Client: The target is a DUF5753 domain-containing protein from Nocardiopsis.

Target sequence: MITGLLQTPEYARQTLTHPLVNRGAEWRTALARRLERQQILYRPGKRFVFVLTEAALRWPLCPPEVMALQMDRIASLSELAGVDIRIVPAHPPVPSGPLNGFTIYDDRLVTVEVFTGELALRDPKDISYSREIFDFFHEHALSGENTRSFLDGLAQEFRFRAQTDIP

Starting minibinder sequence: MVIIYIKNDDRRRRPRRYRRRRVRDDDGDYEVFVFPADDEDFFDDLRDLADDNPDLGDFIIRRDGDDRYLYPLRRR

Backbone model:
Amino acid sequence: MITGLLQTPEYARQTLTHPLVNRGAEWRTALARRLERQQILYRPGKRFVFVLTEAALRWPLCPPEVMALQMDRIASLSELAGVDIRIVPAHPPVPSGPLNGFTIYDDRLVTVEVFTGELALRDPKDISYSREIFDFFHEHALSGENTRSFLDGLAQEFRFRAQTDIP
Amino acid sequence: MVIIYIKNDDRRRRPRRYRRRRVRDDDGDYEVFVFPADDEDFFDDLRDLADDNPDLGDFIIRRDGDDRYLYPLRRR
Repeated sequence: MITGLLQTPEYARQTLTHPLVNRGAEWRTALARRLERQQILYRPGKRFVFVLTEAALRWPLCPPEVMALQMDRIASLSELAGVDIRIVPAHPPVPSGPLNGFTIYDDRLVTVEVFTGELALRDPKDISYSREIFDFFHEHALSGENTRSFLDGLAQEFRFRAQTDIP
Repeated sequence: MVIIYIKNDDRRRRPRRYRRRRVRDDDGDYEVFVFPADDEDFFDDLRDLADDNPDLGDFIIRRDGDDRYLYPLRRR
């Protein structure tokens, strides 16, 4: 699944209205707040590095037309001065498989999202290990124009599915 | 999988956006931290919380309504 900071409004709506997530809660308010939080990507003095696996990009959470626009959004955001988006392709295979995603904050905190909440880790050993894992996948990831070319290719694949009625 | 690395070069102190609440239950007495739902700078406020509380261990973040509650975890 694509992280909330990079989501289009329609992708975000699909995640918030899923029966397992929304049990009658006010999703419109939650959607508005998710979109408002994305403004942090534009704040001076903040830098973001996103490492996305190809599998996370390809998972068809939304209809193909929504997925195509989502790829376009990520490519557009990759051009922001404070935003570095990197993609780990499925091929060639990376020698270590991903387990879970996580967020590192200034080497002082690591958060891990699970279905029932978010775990926050403060132990320096856990932070250091998480940084090593980040460095490993970051080294194997596409960057710059290669990231944008990869996303354009995915968007074209999804547009083709939308035209041929393939989910 | 998504991995995010966030660096904030701005070291300015921010006004505190969280409250402390004492909780008493079967696990004893402890403090939770409550961040309001409209906290647009939650990451910065969470970092500041961590800096202000060097003895705070790991914790779990849960939503109750739109507010975020930070519960300390116990290590074995």

Consultant: Every structure and outcome here is a computed prediction, with no binding measurement behind it.

Client: What does I4V do? Binder I4 lies in the first strand, touching target T3, F50 and T103, with backbone hydrogen bonds to F102 and I104.

Consultant: The modelled interaction stays about the same, so the starting design remains the parent, the design each new variant builds on. Valine loses target T3 but keeps the other contacts. Both side chains are branched and suit a strand, which probably makes the missing carbon dispensable.

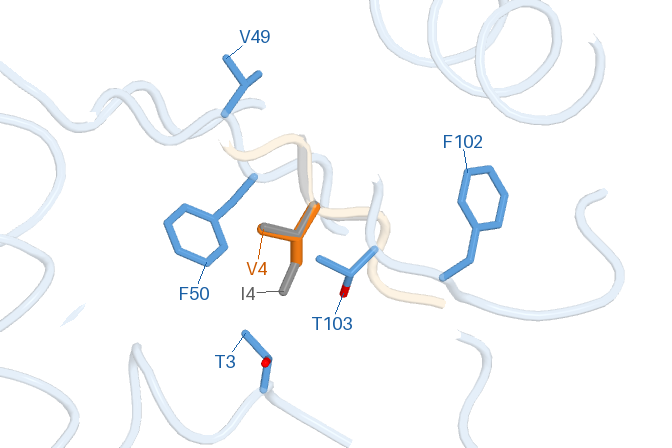
Binder I4V near target T3, F50 and T103, with the old side chain gray, the new one orange and target residues blue. Here and below, any dashes link polar atoms that lie close in one sampled model; some don't hold up in repeat predictions, and the text doesn't count them.

Client: What about the loop swaps P54Y and D58P? Binder P54 grazes target R122, while D58 rests against L121, hydrogen-bonds to the R122 backbone and sits near the like-charged D126.

Consultant: The modelled interaction gets weaker. Tyrosine still only grazes target R122, and the new proline just brushes A120 and L121. Losing the hydrogen bond and stiffening the loop may outweigh any relief from repulsion, though either swap could be responsible.

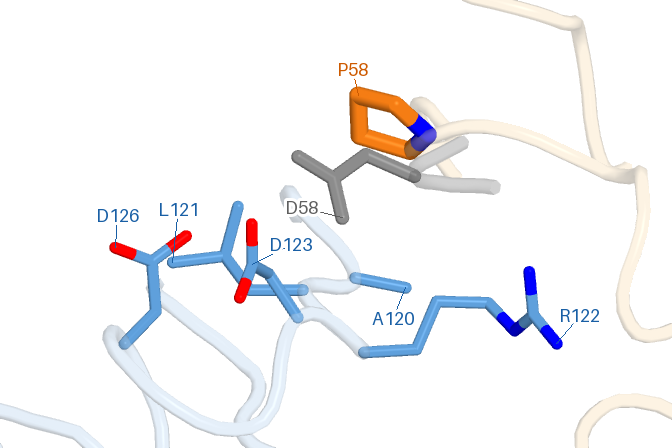
Binder D58P with target L121, R122 and D126.

Client: And R75F? Binder R75, in the tail, has no lasting contact with the target.

Consultant: No real change is predicted. Phenylalanine finds no steady partner either, so the position seems to lie outside the interface.

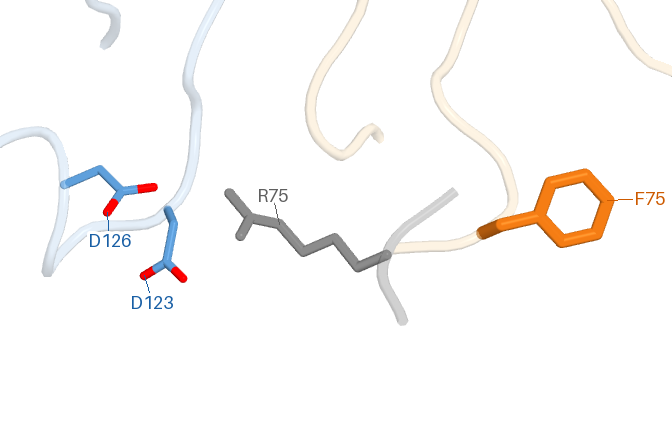
Binder R75F with target D123 and D126.

Client: How does R62E fare? Binder R62, in the fourth strand, only skims target T116.

Consultant: It weakens the modelled interaction. Glutamate makes no steady target contact, and binder Y5 loses its packing against target R131. So faint an original contact hardly explains the result, and the charge reversal may act indirectly.

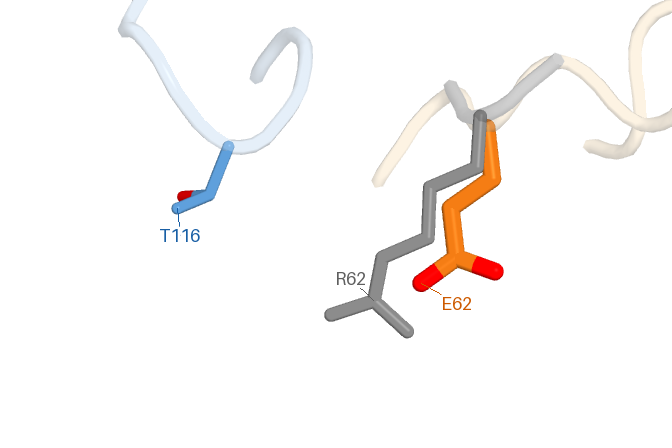
Binder R62E with target T116.

Client: Suppose V2I, D9N and E40A go in together. Binder V2 touches target T3 and L52 and pairs with the F102 backbone. In the loops, D9 bonds to the backbone of target G45 and forms a salt bridge with R47, while E40 lies near target E36.

Consultant: The modelled interaction holds level. Isoleucine adds a contact with target I2, asparagine keeps the backbone bond but loses the salt bridge, and alanine removes a like-charge pairing. These effects may be small, or may cancel.

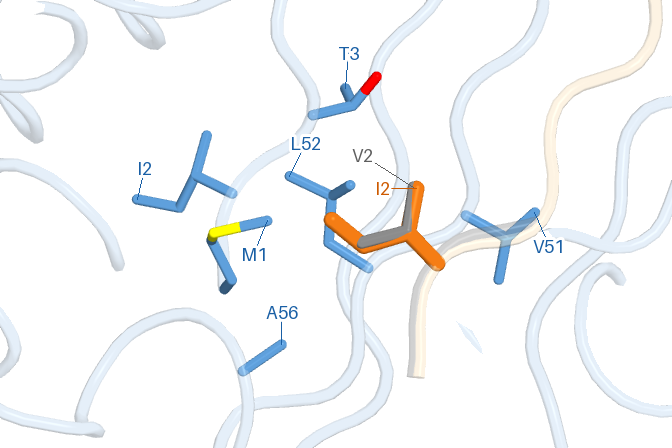
Binder V2I with target I2, T3 and L52.

Client: What happens with D9E and I61N? Binder D9 meets target G45 and R47, and I61, in the fourth strand, lies against target E118 and shares a backbone bond with it.

Consultant: The modelled interaction becomes far weaker. The binder can no longer be placed reliably, so there are no new contacts to read. Asparagine favors strands less than isoleucine and might loosen that pairing, but the longer acid at position 9 could also matter.

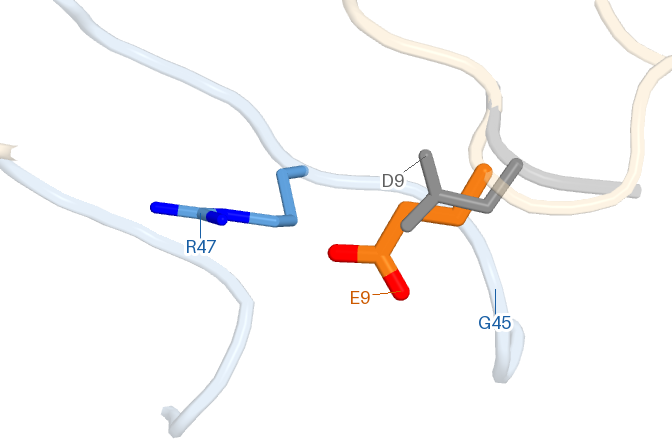
Binder D9E with target G45 and R47.

Client: And F43Y? Binder F43, in the first helix, leans on target Y105.

Consultant: This swap strengthens the modelled interaction, and the variant becomes the parent. Tyrosine keeps target Y105, also reaches R37 and T111, and both touches and hydrogen-bonds to E118. As the only swap, it earns the credit. Its hydroxyl probably suits the polar surroundings while the ring preserves aromatic packing.

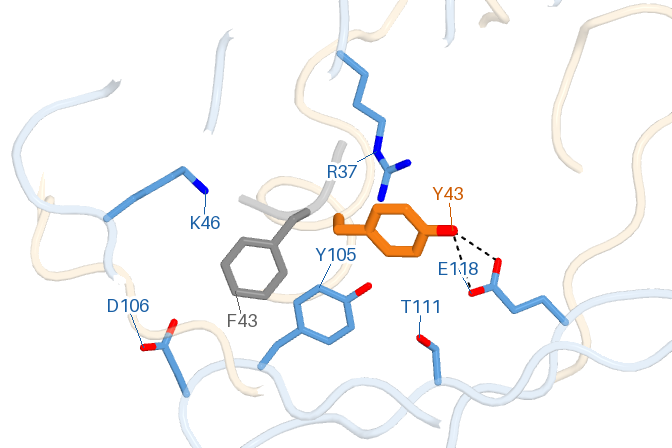
Binder F43Y among target R37, Y105, T111 and E118.

Client: How about Y5I with L56I? Binder Y5 pairs with the backbone of target V49, touches I104, D107 and F134, and hydrogen-bonds to D107. The backbone of loop residue L56 bonds to target R122.

Consultant: The modelled interaction is essentially unchanged. Binder I5 gives up target D107, keeps the rest and touches R131, while binder K7 gains a salt bridge to D107 that may compensate. I56 retains its bond, which needs only the backbone.

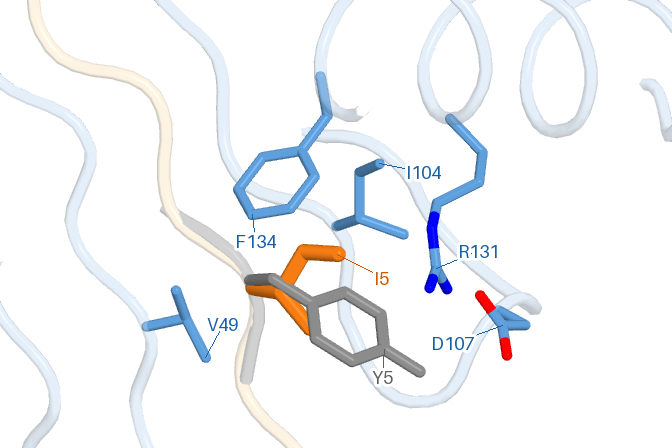
Binder Y5I with target I104, D107, R131 and F134.

Client: What do K7Q and R47A do? Binder K7, in the first strand, lies against target R47 and bonds to its backbone. The binder's own R47, in the helix, forms a salt bridge with target D106.

Consultant: The modelled interaction gets far stronger, and both swaps pass into the new parent. Glutamine adds a hydrogen bond to target R47. Alanine loses the salt bridge but nestles against target R108 and bonds to it through the backbone, while binder D48 gains a salt bridge to R108. Removing a bulky positive side chain may let the helix settle beside that arginine, although neither swap is tested alone.

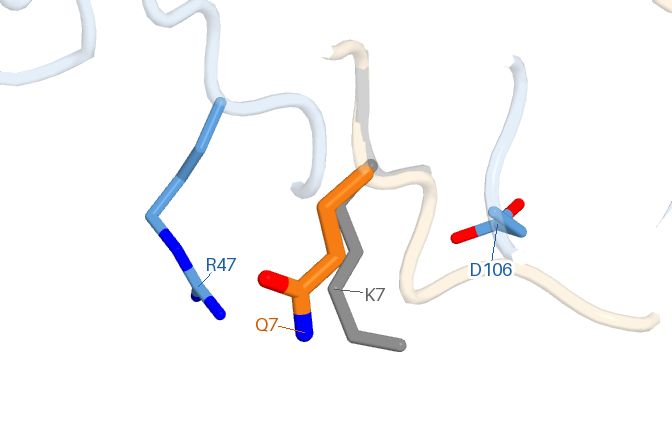
Binder K7Q with target R47 and D106.

Client: Take Q7R, D51E and F59V. Binder Q7 hydrogen-bonds to target R47, helix residue D51 forms a salt bridge with target R108, and F59, in the fourth strand, touches target R122 and pairs with the A120 backbone.

Consultant: The modelled interaction hardly moves, so the parent stays. Arginine trades a hydrogen bond for a like-charge encounter, glutamate keeps the salt bridge, and valine keeps only the backbone pairing. That tolerance suggests removing the charge at position 7 is not the main source of the earlier gain.

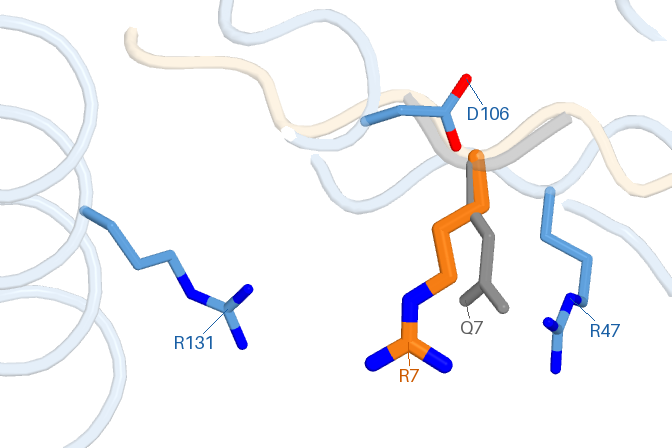
Binder Q7R with target R47, D106 and R131.

Client: What of D51W, L56W and D66Y? Binder D51 has its salt bridge to target R108, L56 its backbone bond to R122, and loop residue D66 touches target R33 and forms a salt bridge with it.

Consultant: The modelled interaction comes out much like the parent's. Binder W51 rests on target R108, W56 keeps the backbone bond, and Y66 lies against target T29 and R33. Aromatic rings pack well on arginine, which may offset the lost salt bridges.

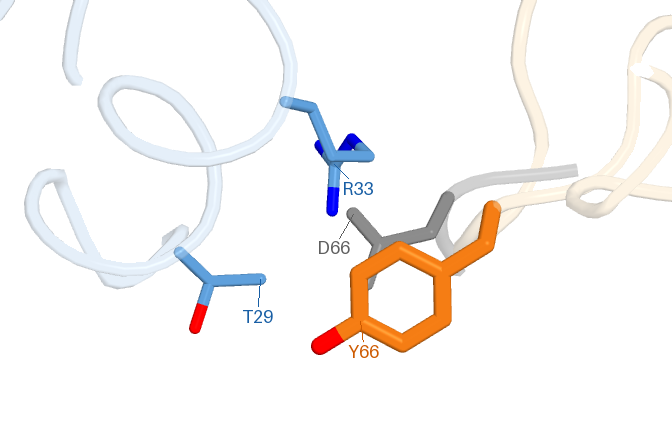
Binder D66Y with target T29 and R33.

Client: And V2D, I3L and A50L? Binder V2 touches target T3 and L52. I3 pairs with the backbone of target V51 and sits among F102, F134 and F137. Helix residue A50 touches target R122 and bonds to it through the backbone.

Consultant: A stronger modelled interaction results, making this variant the parent. Aspartate adds a hydrogen bond to the backbone of target T3, L3 keeps the phenylalanines and adds target G101, and L50 keeps the same hold on R122. The extra bond or a snugger hydrophobic fit could explain it, but the credit cannot be divided.

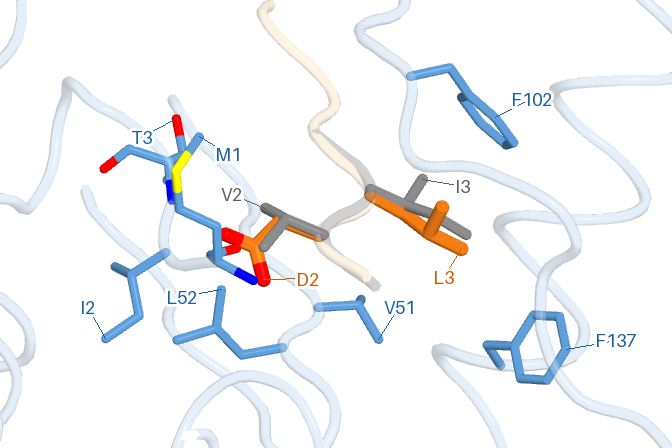
Binder I3L and V2D with target T3, L52, F102 and F137.

Client: How do Y5W, L46F and L56D work out? Binder Y5 now touches target V49, I104, D106, R131 and F134. Helix residue L46 meets target L109, and the L56 backbone bonds to R122.

Consultant: The modelled interaction is much weaker. Tryptophan loses packing on target V49 and D106, though it hydrogen-bonds to the D106 backbone. F46 adds target A120, and D56 keeps its bond. Meanwhile, binder Y43 loses packing against target T111 and E118. The larger rings may push the helix out of place, but no swap can be singled out.

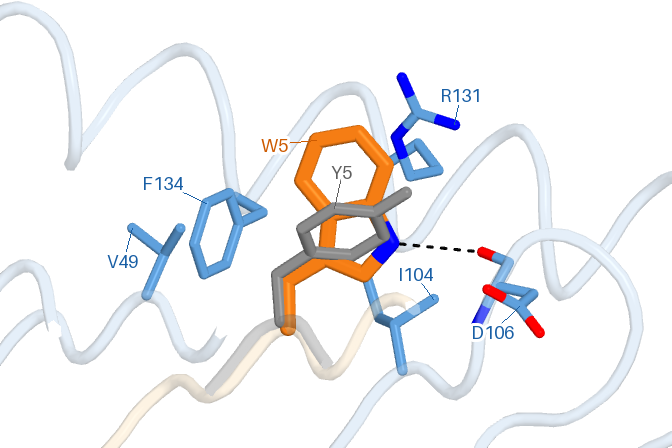
Binder Y5W with target V49, I104, D106, R131 and F134.

Client: What about N8D with F59V? Binder N8, at the end of the first strand, touches target K46 and makes a backbone hydrogen bond to D106. F59 pairs with the target's A120 backbone.

Consultant: This pair weakens the modelled interaction. Aspartate gains a salt bridge to target K46 and valine keeps its pairing, but binder L56 loses its bond to target R122. Since F59V is tolerated in an earlier combination, suspicion falls on an acid so near target D106, though the parent differs here.

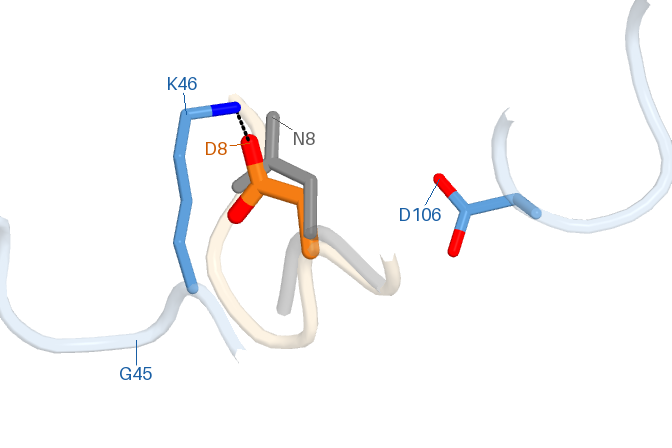
Binder N8D with target G45, K46 and D106.

Client: And D51E by itself, where binder D51 forms a salt bridge with target R108?

Consultant: It leaves the modelled interaction about where it is. Glutamate makes the same bridge, presumably because the flexible arginine accommodates either length.

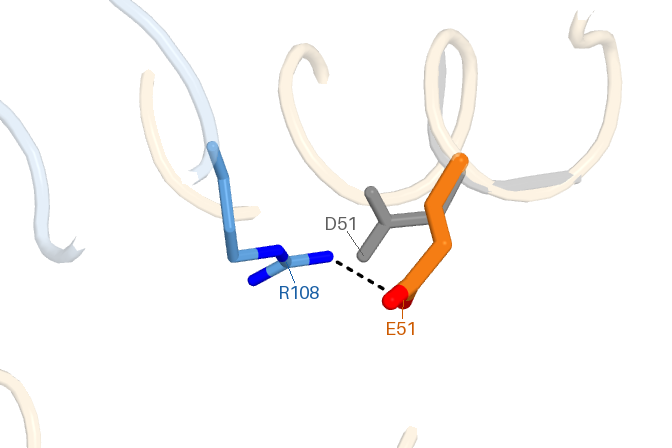
Binder D51E with target R108.

Client: What comes of L3M, D48N and L56K? Binder L3 touches target G101, F102, F134 and F137, helix residue D48 forms a salt bridge with target R108, and the L56 backbone bonds to R122.

Consultant: The modelled interaction is neither stronger nor weaker. Methionine keeps the phenylalanines, exchanging target G101 for packing on V51 and P98. Asparagine hydrogen-bonds to R108, and lysine preserves the backbone bond. Each replacement seems able to do much the same job.

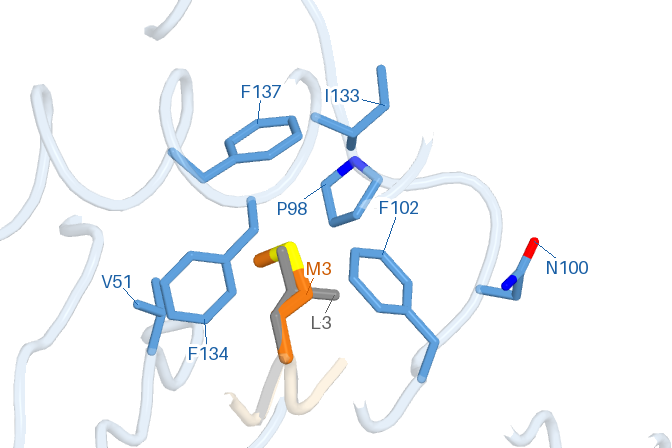
Binder L3M with target V51, P98, F102, F134 and F137.

Client: And Q7R with R62K? Binder Q7 touches and hydrogen-bonds to target R47, and R62 now hydrogen-bonds to the backbone of target T116.

Consultant: The modelled interaction shows little change, and the parent stands. Arginine keeps the backbone pairing but brings a like charge beside target R47, and lysine only brushes T116. Binder D9 regains its salt bridge to R47, perhaps balancing those costs.

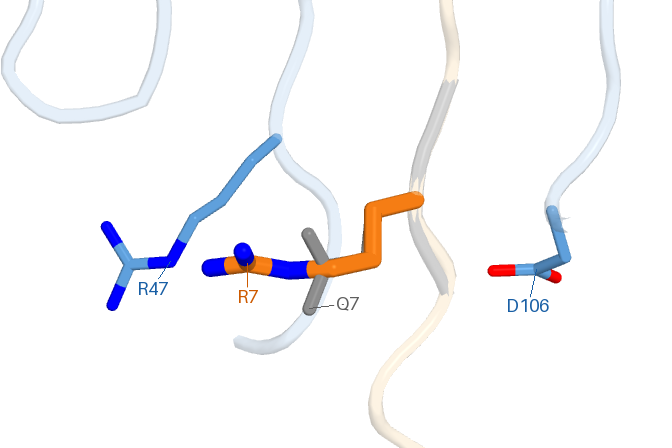
Binder Q7R with target R47 and D106.

Client: Which design comes out best overall?

Consultant: The one carrying V2D, I3L, K7Q, F43Y, R47A and A50L, whose modelled interaction is far stronger than the starting design's.

Final sequence: MDLIYIQNDDRRRRPRRYRRRRVRDDDGDYEVFVFPADDEDFYDDLADLLDDNPDLGDFIIRRDGDDRYLYPLRRR

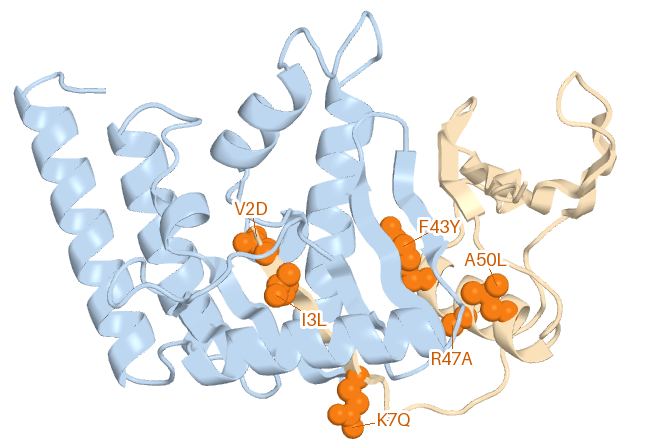
The final complex, with the target pale blue, the binder pale orange and side chains that differ from the start as orange spheres.

Client: So what does this target want from a binder?

Consultant: The predictions favor a first strand that pairs by backbone with two target stretches, G45 to T53 and F102 to D106. Along it, binder position 3 suits leucine or methionine against the target's phenylalanines, 4 and 6 carry branched hydrophobic side chains, and 5 accepts tyrosine or isoleucine. Aspartate at 2 offers an extra hydrogen bond, while 7 tolerates glutamine or arginine.

In the helix, the best-isolated preference is tyrosine at 43, reaching target Y105 and E118. Alanine at 47 and leucine at 50 belong to favored combinations, and acids at 48 and 51 complement target R108 without appearing essential. The following loop holds target R122 largely through its backbone, and binder 59 to 61 pair with target E118 to A120.

The predictions argue against glutamate at 62. With less certainty, since these swaps come in groups, they also disfavor larger rings at 5 and 46, aspartate at 8, proline at 58, and glutamate at 9 together with asparagine at 61.